Minibinder mutations against a HicB family protein from Actinomycetes

The binder covered a stretch of β-sheet and the neighbouring helix on its target, a HicB family toxin–antitoxin protein from Actinomycetes. Aromatic and aliphatic side chains lay among charged ones on this surface, and the 64-residue binder met it with its second and third helices. All structures and binding effects described here came from computational prediction, not laboratory measurement.

Target sequence: MKKTYEAVVERDGRFWLIHVPAVDRWTQARHLREIDTMARDLVAVMLDIEPETITINIELRLPEDVTRHLSEAKRLREAAAKANSAAAKESRAAARALADQGLPLRDIGAALGISHQRAAQLLDKSA

Starting binder: NDAFVAGLSPRSQASWAIVEILAEQIEVYGEKARVLGDARARRVAEDTTERRDKLIAVILRRMQ

Backbone model:
Amino acid sequence: MKKTYEAVVERDGRFWLIHVPAVDRWTQARHLREIDTMARDLVAVMLDIEPETITINIELRLPEDVTRHLSEAKRLREAAAKANSAAAKESRAAARALADQGLPLRDIGAALGISHQRAAQLLDKSA
Amino acid sequence: NDAFVAGLSPRSQASWAIVEILAEQIEVYGEKARVLGDARARRVAEDTTERRDKLIAVILRRMQ
Repeated sequence: MKKTYEAVVERDGRFWLIHVPAVDRWTQARHLREIDTMARDLVAVMLDIEPETITINIELRLPEDVTRHLSEAKRLREAAAKANSAAAKESRAAARALADQGLPLRDIGAALGISHQRAAQLLDKSA
Repeated sequence: NDAFVAGLSPRSQASWAIVEILAEQIEVYGEKARVLGDARARRVAEDTTERRDKLIAVILRRMQ
């Protein structure tokens, strides 16, 4: 049964610096695609075990500004989803208000700038 | 040299390519440690040296 080892990776000049905490040793790779090979070899050599028994889980540490940008993008996407949901709720409320005033579907659609079929859909979900 | 490498099995030739990469890395991190007094670079150079030596021993063991 294979055992999983964590490899913590960060950029250091022209190398990707690799730390494997389980053996508390460092190695390096020139390219990201080489990290698994280098970390696997490190573990295999230090523990004197077959590379085939080793699974490497790579934790890539990105620069703080990259992480901040990715977090902000996620926040903005979530805010947009929330805003879209709120807008849909307001549209349903508008259709309901007009229906409560006795307007037929065609007039509700015309007032809201939508088809009467779309207006019916809004009223169905507002129930 | 090339004659030594050519005498290795395909598996050991792949391992020797890693030995050569580690040798370059030892030089880079050793210089950084000496020039800057950088404790992390020194640790990296030491760990890489240990790994290189162990890997060489593995390759030599396979030849026997």

Each round mutated the working design, the best binder up to that point, and was compared with it.

Round 1 put aspartate in place of Ser12 and glycine in place of Gln25, both in helix 2, and predicted affinity improved greatly. Position 12 made no lasting target contact either way. Gln25 had rested against the target's Phe15 and Gln28 and hydrogen-bonded to the Gln28 backbone, whereas glycine only grazed them. The binder's Ile18 now reached Thr37, and its Ile21 gained contact with Met38 and a backbone hydrogen bond to Gln28. Removing a side chain may have let the helix settle closer, though neither mutation was tested alone. Both entered the working design.

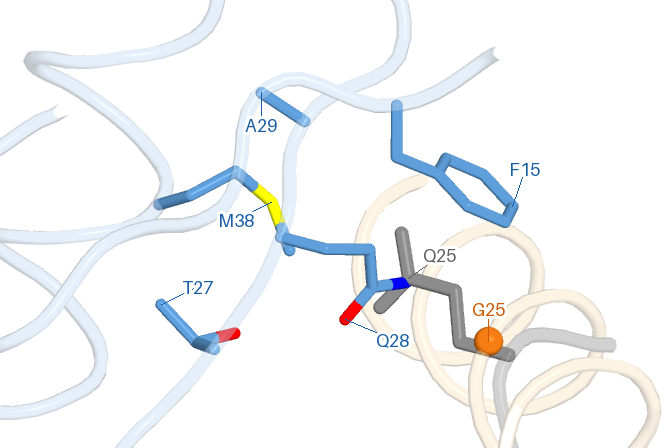
Glycine in place of Gln25 near target Phe15 and Gln28, with the old side chain gray, the new residue orange and target residues blue. Each close-up shows one of several predicted models, with close polar atoms joined by dashes; the discussion ignores those that don't recur across predictions.

Round 2 tried methionine in place of Ile18, and predicted binding deteriorated sharply. Isoleucine had lain against Thr37, Met38 and Asp41 on the target helix, and methionine lost Thr37. A compact, branched side chain probably fitted better than a long, flexible one. Ile18 stayed.

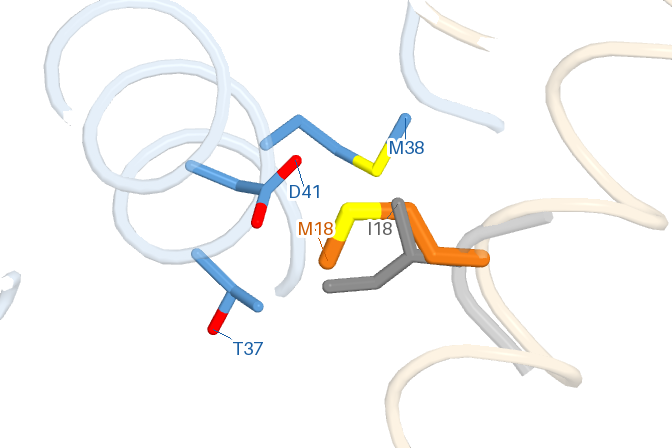
Methionine in place of Ile18, with target Thr37, Met38 and Asp41.

Following round 3's glutamine in place of Arg51, in helix 3, the complex showed improved predicted binding. Glutamine kept arginine's hydrogen bonds to the target's Thr27 and Met38 backbone and its contact with Leu42, while a hydrogen bond replaced the salt bridge to Asp41. The binder's Leu55 also came to rest on Asp41 and Val45. A shorter, neutral side chain may have been easier to bury there. Gln51 joined the working design.

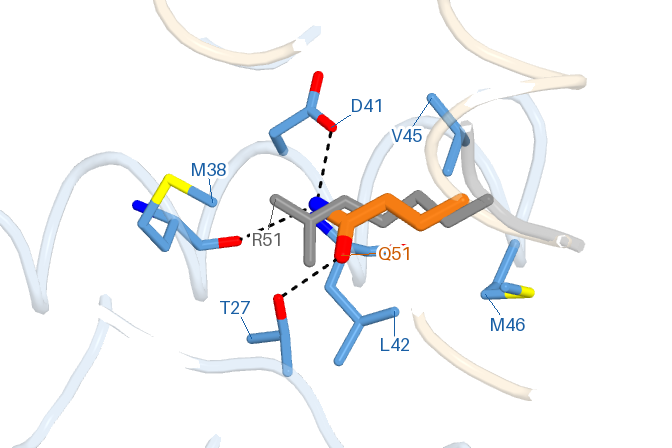
Glutamine in place of Arg51, with target Thr27, Met38, Asp41 and Leu42.

Given tyrosine in place of Leu22 and glutamate in place of Asp47, the round 4 variant was expected to bind far less well than the working design. Tyrosine kept leucine's contact with the target's Met38 and added a hydrogen bond to Asp41. Glutamate retained the hydrogen bond to the Trp26 backbone but no longer nestled against that residue. The binder's Gln51 shifted toward Trp26 and Val45, losing its bonds to Met38 and Asp41, so either larger side chain may have disturbed that network. Both were dropped.

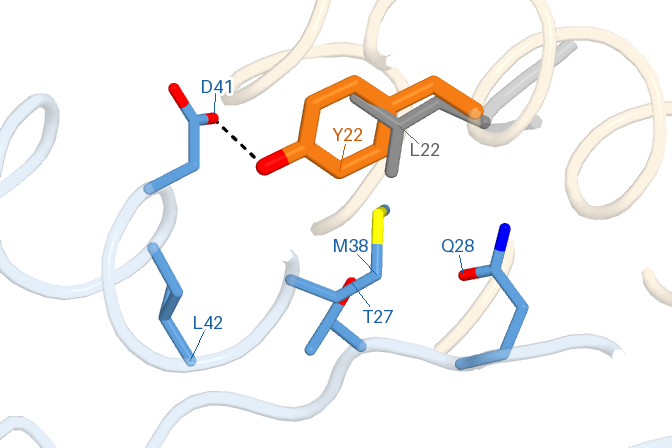
Tyrosine in place of Leu22, with target Met38 and Asp41.

In round 5, alanine in place of both Val28 and Leu55 seemed not to matter for predicted binding. Ala28 still touched the target's Phe15, while Ala55 largely lost leucine's hold on Asp41 and Val45, suggesting that this contact contributed little. Neither was kept.

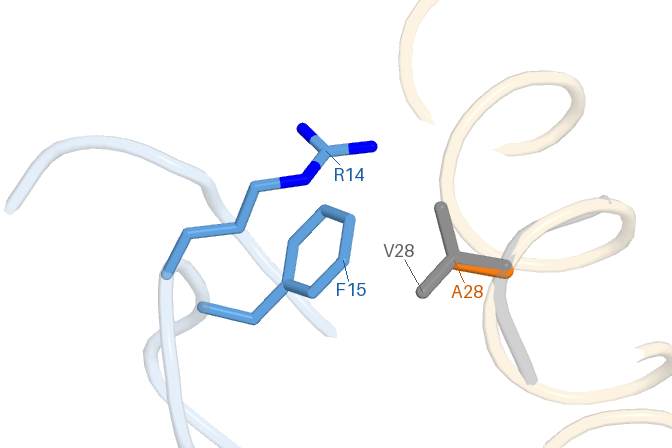
Alanine in place of Val28, with target Arg14 and Phe15.

Round 6 put tyrosine in place of Ile21 and isoleucine in place of Val28, with no real change in predicted affinity. Tyrosine gave up the backbone bond to the target's Gln28 but spread across Ala29, Arg30, Glu34 and Met38, hydrogen-bonding to Glu34 and the Arg30 backbone. Ile28 stayed against Phe15. The wider footprint brought no net gain, and the working design stood.

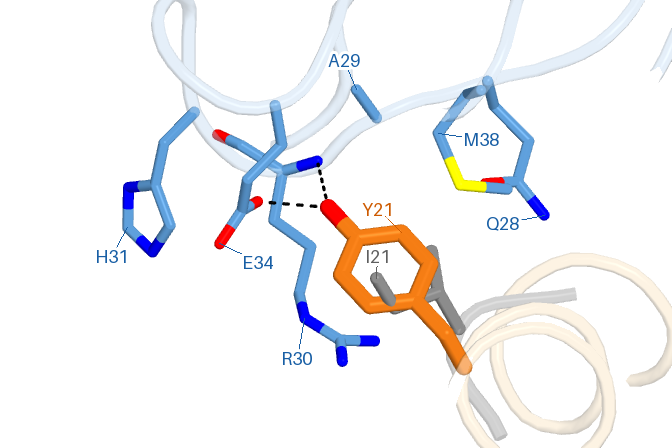
Tyrosine in place of Ile21, with target Ala29, Arg30, Glu34 and Met38.

Round 7 tried tyrosine in place of Ile18 and arginine in place of Ile21, and predicted binding deteriorated greatly. Tyr18 touched only Thr37 on the target helix. Arg21 formed a salt bridge with the target's Glu34 but lost the Gln28 backbone bond. Neither now covered Met38, a plausible cause of the decline, although the blame could not be divided. Both were discarded.

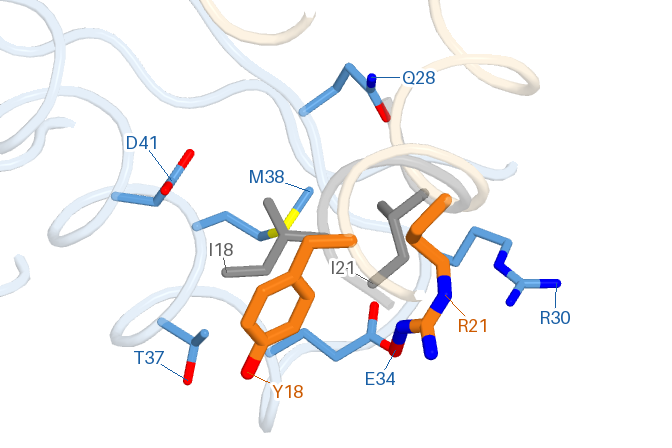
Tyrosine in place of Ile18 and arginine in place of Ile21, with target Glu34, Thr37 and Met38.

Following round 8's phenylalanine in place of Tyr29, in helix 2, predicted binding was unchanged. Without the hydroxyl, the hydrogen bond to the target's Asp12 disappeared, but the ring still met Phe15 and Leu17 and now touched Gln28. The hydroxyl therefore looked dispensable, though Tyr29 remained.

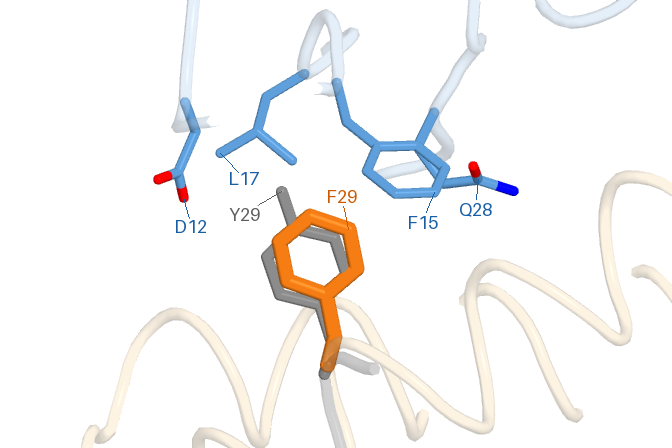
Phenylalanine in place of Tyr29, with target Asp12, Phe15, Leu17 and Gln28.

Given threonine in place of Val28 and serine in place of Thr48, the round 9 variant was expected to match the working design. Thr28 kept the target's Phe15 and added a hydrogen bond to Arg14, while Ser48 only brushed Thr27, where threonine had rested. Elsewhere, the binder's Asp47 gained a salt bridge to Arg25 and its Ile21 lost the Gln28 bond. These shifts may have cancelled, and neither mutation was retained.

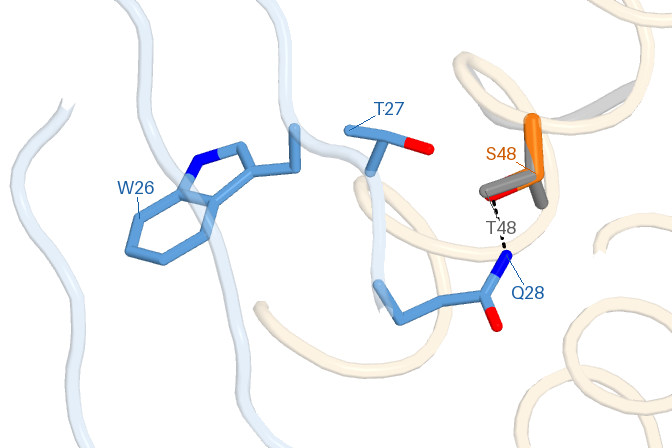
Serine in place of Thr48, with target Trp26, Thr27 and Gln28.

In round 10, lysine in place of Arg40, in helix 3, seemed to make no difference to predicted binding. Lysine kept the salt bridge to the target's Glu10 and the contact with Trp26, but lost Asp12 and Leu17. Either positive side chain apparently sufficed, and Arg40 stayed.

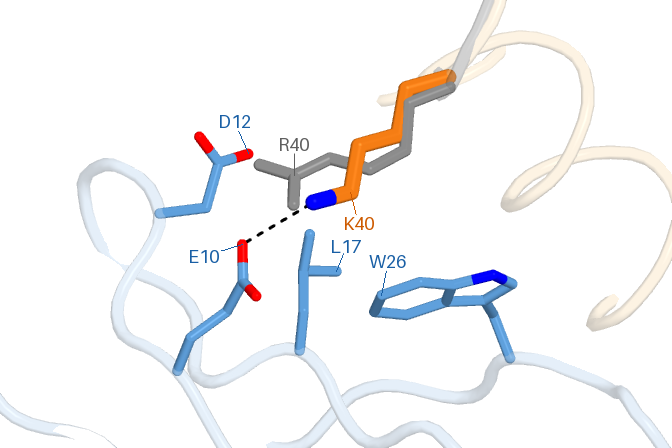
Lysine in place of Arg40, with target Glu10, Asp12, Leu17 and Trp26.

Round 11 put valine in place of Ile21 and threonine in place of Val28, leaving predicted affinity about level. Valine preserved the backbone bond to the target's Gln28 and the Met38 contact, and also touched Arg30. Thr28 lay against Phe15, this time without bonding to Arg14. Neither conservative change was adopted.

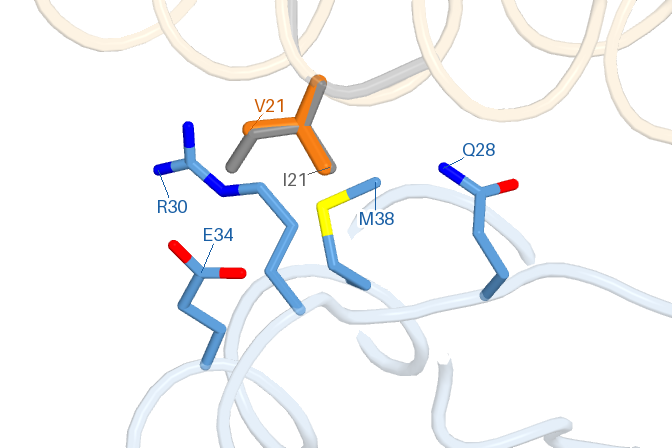
Valine in place of Ile21, with target Gln28, Arg30 and Met38.

Round 12 tried histidine in place of Gln51, and predicted binding held steady. Histidine also hydrogen-bonded to the target's Thr27 and Asp41, with its backbone partner moving from Met38 to Leu42. The binder's Arg40 lost contact with Leu17 and Trp26. Another mid-sized polar residue apparently served equally well, and Gln51 remained.

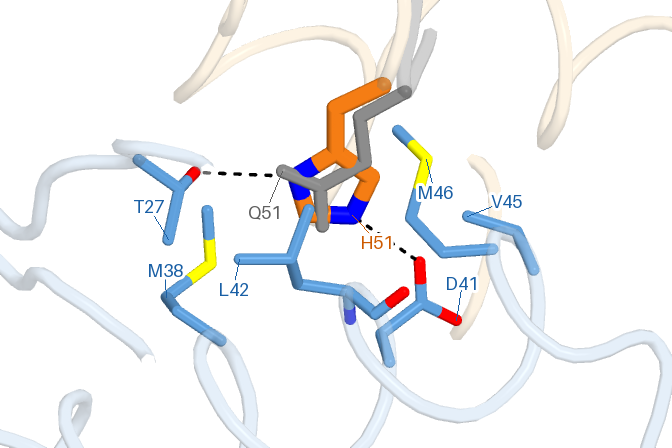
Histidine in place of Gln51, with target Thr27, Met38, Asp41 and Leu42.

Following round 13's glutamine in place of Leu22 and tyrosine in place of Arg43, predicted binding was severely impaired. Leu22 had covered the target's Met38, while Arg43, despite the nearby positive Arg25, had touched Trp26 and held Asp24 through a salt bridge and a backbone hydrogen bond. The variant could not be placed reliably on the target, so its contacts offered no explanation. Both mutations were rejected.

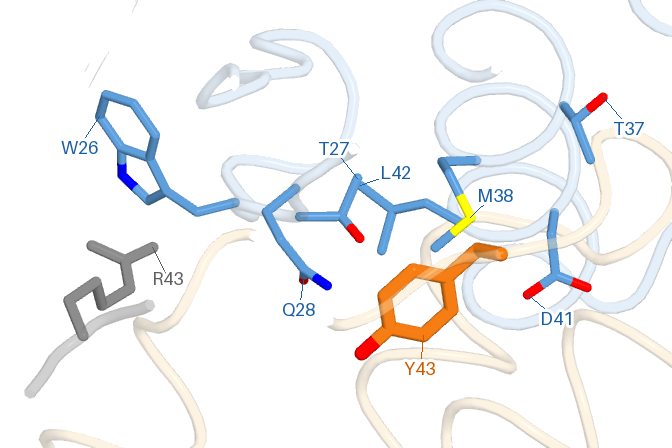
Tyrosine in place of Arg43, with the variant overlaid on the earlier design's pose and target Trp26, Thr27 and Gln28 drawn.

Given threonine in place of Val28 and alanine in place of Arg42, the round 14 variant was expected to equal the working design. Thr28 again met the target's Phe15 and bonded to Arg14, while position 42 had no persistent target contact before or after. Neither was carried forward.

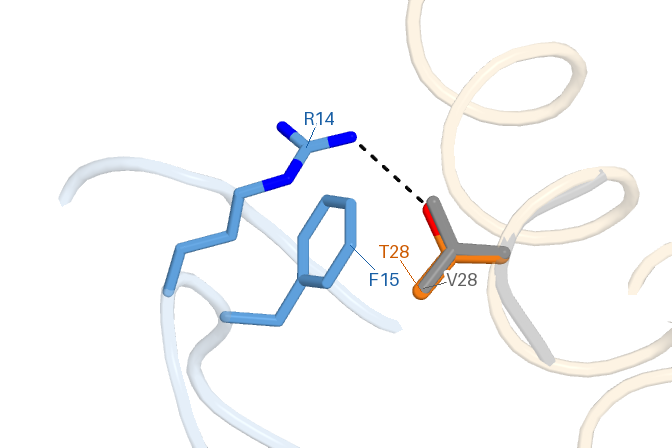
Threonine in place of Val28, with target Arg14 and Phe15.

In round 15, serine in place of Asp47 seemed neutral for predicted binding. Serine kept the contacts with the target's Arg25 and Trp26, including the hydrogen bond to the Trp26 backbone, so a negative charge appeared unnecessary. A few contacts elsewhere lapsed, including the salt bridge from the binder's Glu24 to Arg14. Asp47 stayed.

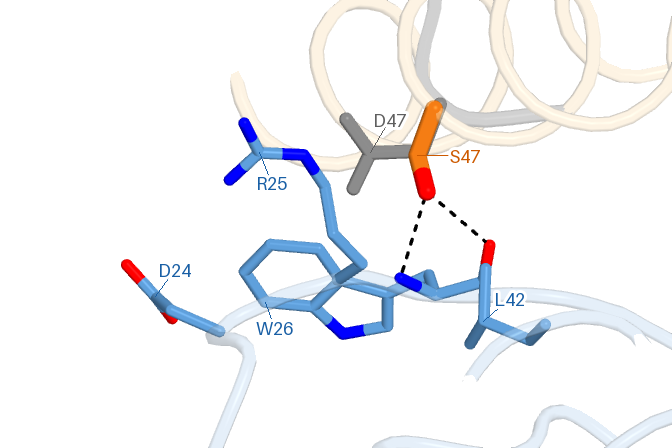
Serine in place of Asp47, with target Arg25 and Trp26.

Round 16 put alanine in place of Ile18, and predicted affinity declined. Alanine reached only the target's Met38, losing Thr37 and Asp41. It cost less than methionine had despite touching less, which suggested that shape mattered as well as coverage. Ile18 was retained.

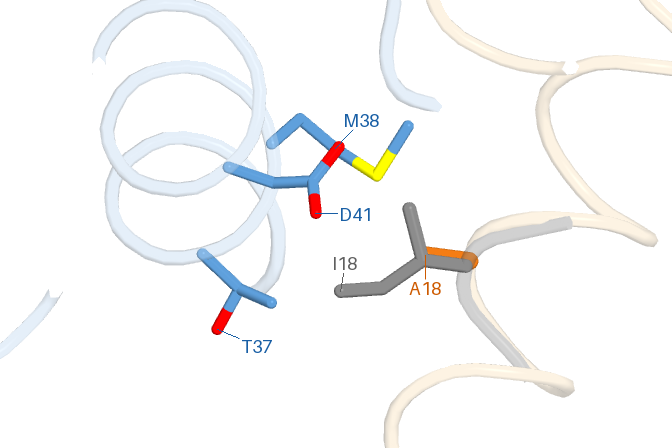
Alanine in place of Ile18, with target Thr37, Met38 and Asp41.

The best design overall was the round 3 binder, carrying Asp12, Gly25 and Gln51. It was predicted to bind far better than the starting design, with a confidently modelled interface.

Final binder: NDAFVAGLSPRDQASWAIVEILAEGIEVYGEKARVLGDARARRVAEDTTEQRDKLIAVILRRMQ

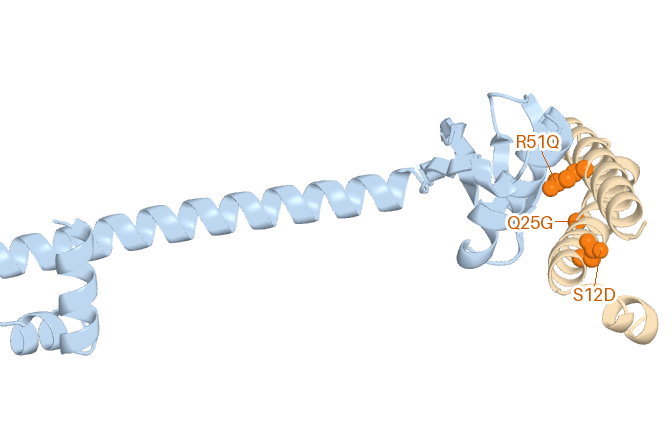
The final complex, with the target pale blue, the binder pale orange and side chains that differ from the start as orange spheres.

Against the target helix, the predictions favored isoleucine at binder position 18, covering Thr37, Met38 and Asp41, and neutral glutamine or histidine at 51, bridging Thr27 and Asp41. Nearby, position 21 accepted isoleucine, valine or tyrosine, all touching Met38. They also favored glycine at 25, though only as tested alongside Asp12.

Along the target's sheet, the predictions supported an aromatic ring at binder position 29 over Phe15 and Leu17, a positive charge at 40 facing Glu10, and a short polar residue at 47 bonding to the Trp26 backbone. Position 28 tolerated every small or branched residue tried, and additional hydrogen bonds or salt bridges did not reliably help.

The predictions argued against methionine or alanine at binder position 18, and against pairing Tyr18 with Arg21, Tyr22 with Glu47, or Gln22 with Tyr43. Because those pairs were never separated, they favored leaving the binder's Leu22 and Arg43 in place without showing that either was essential.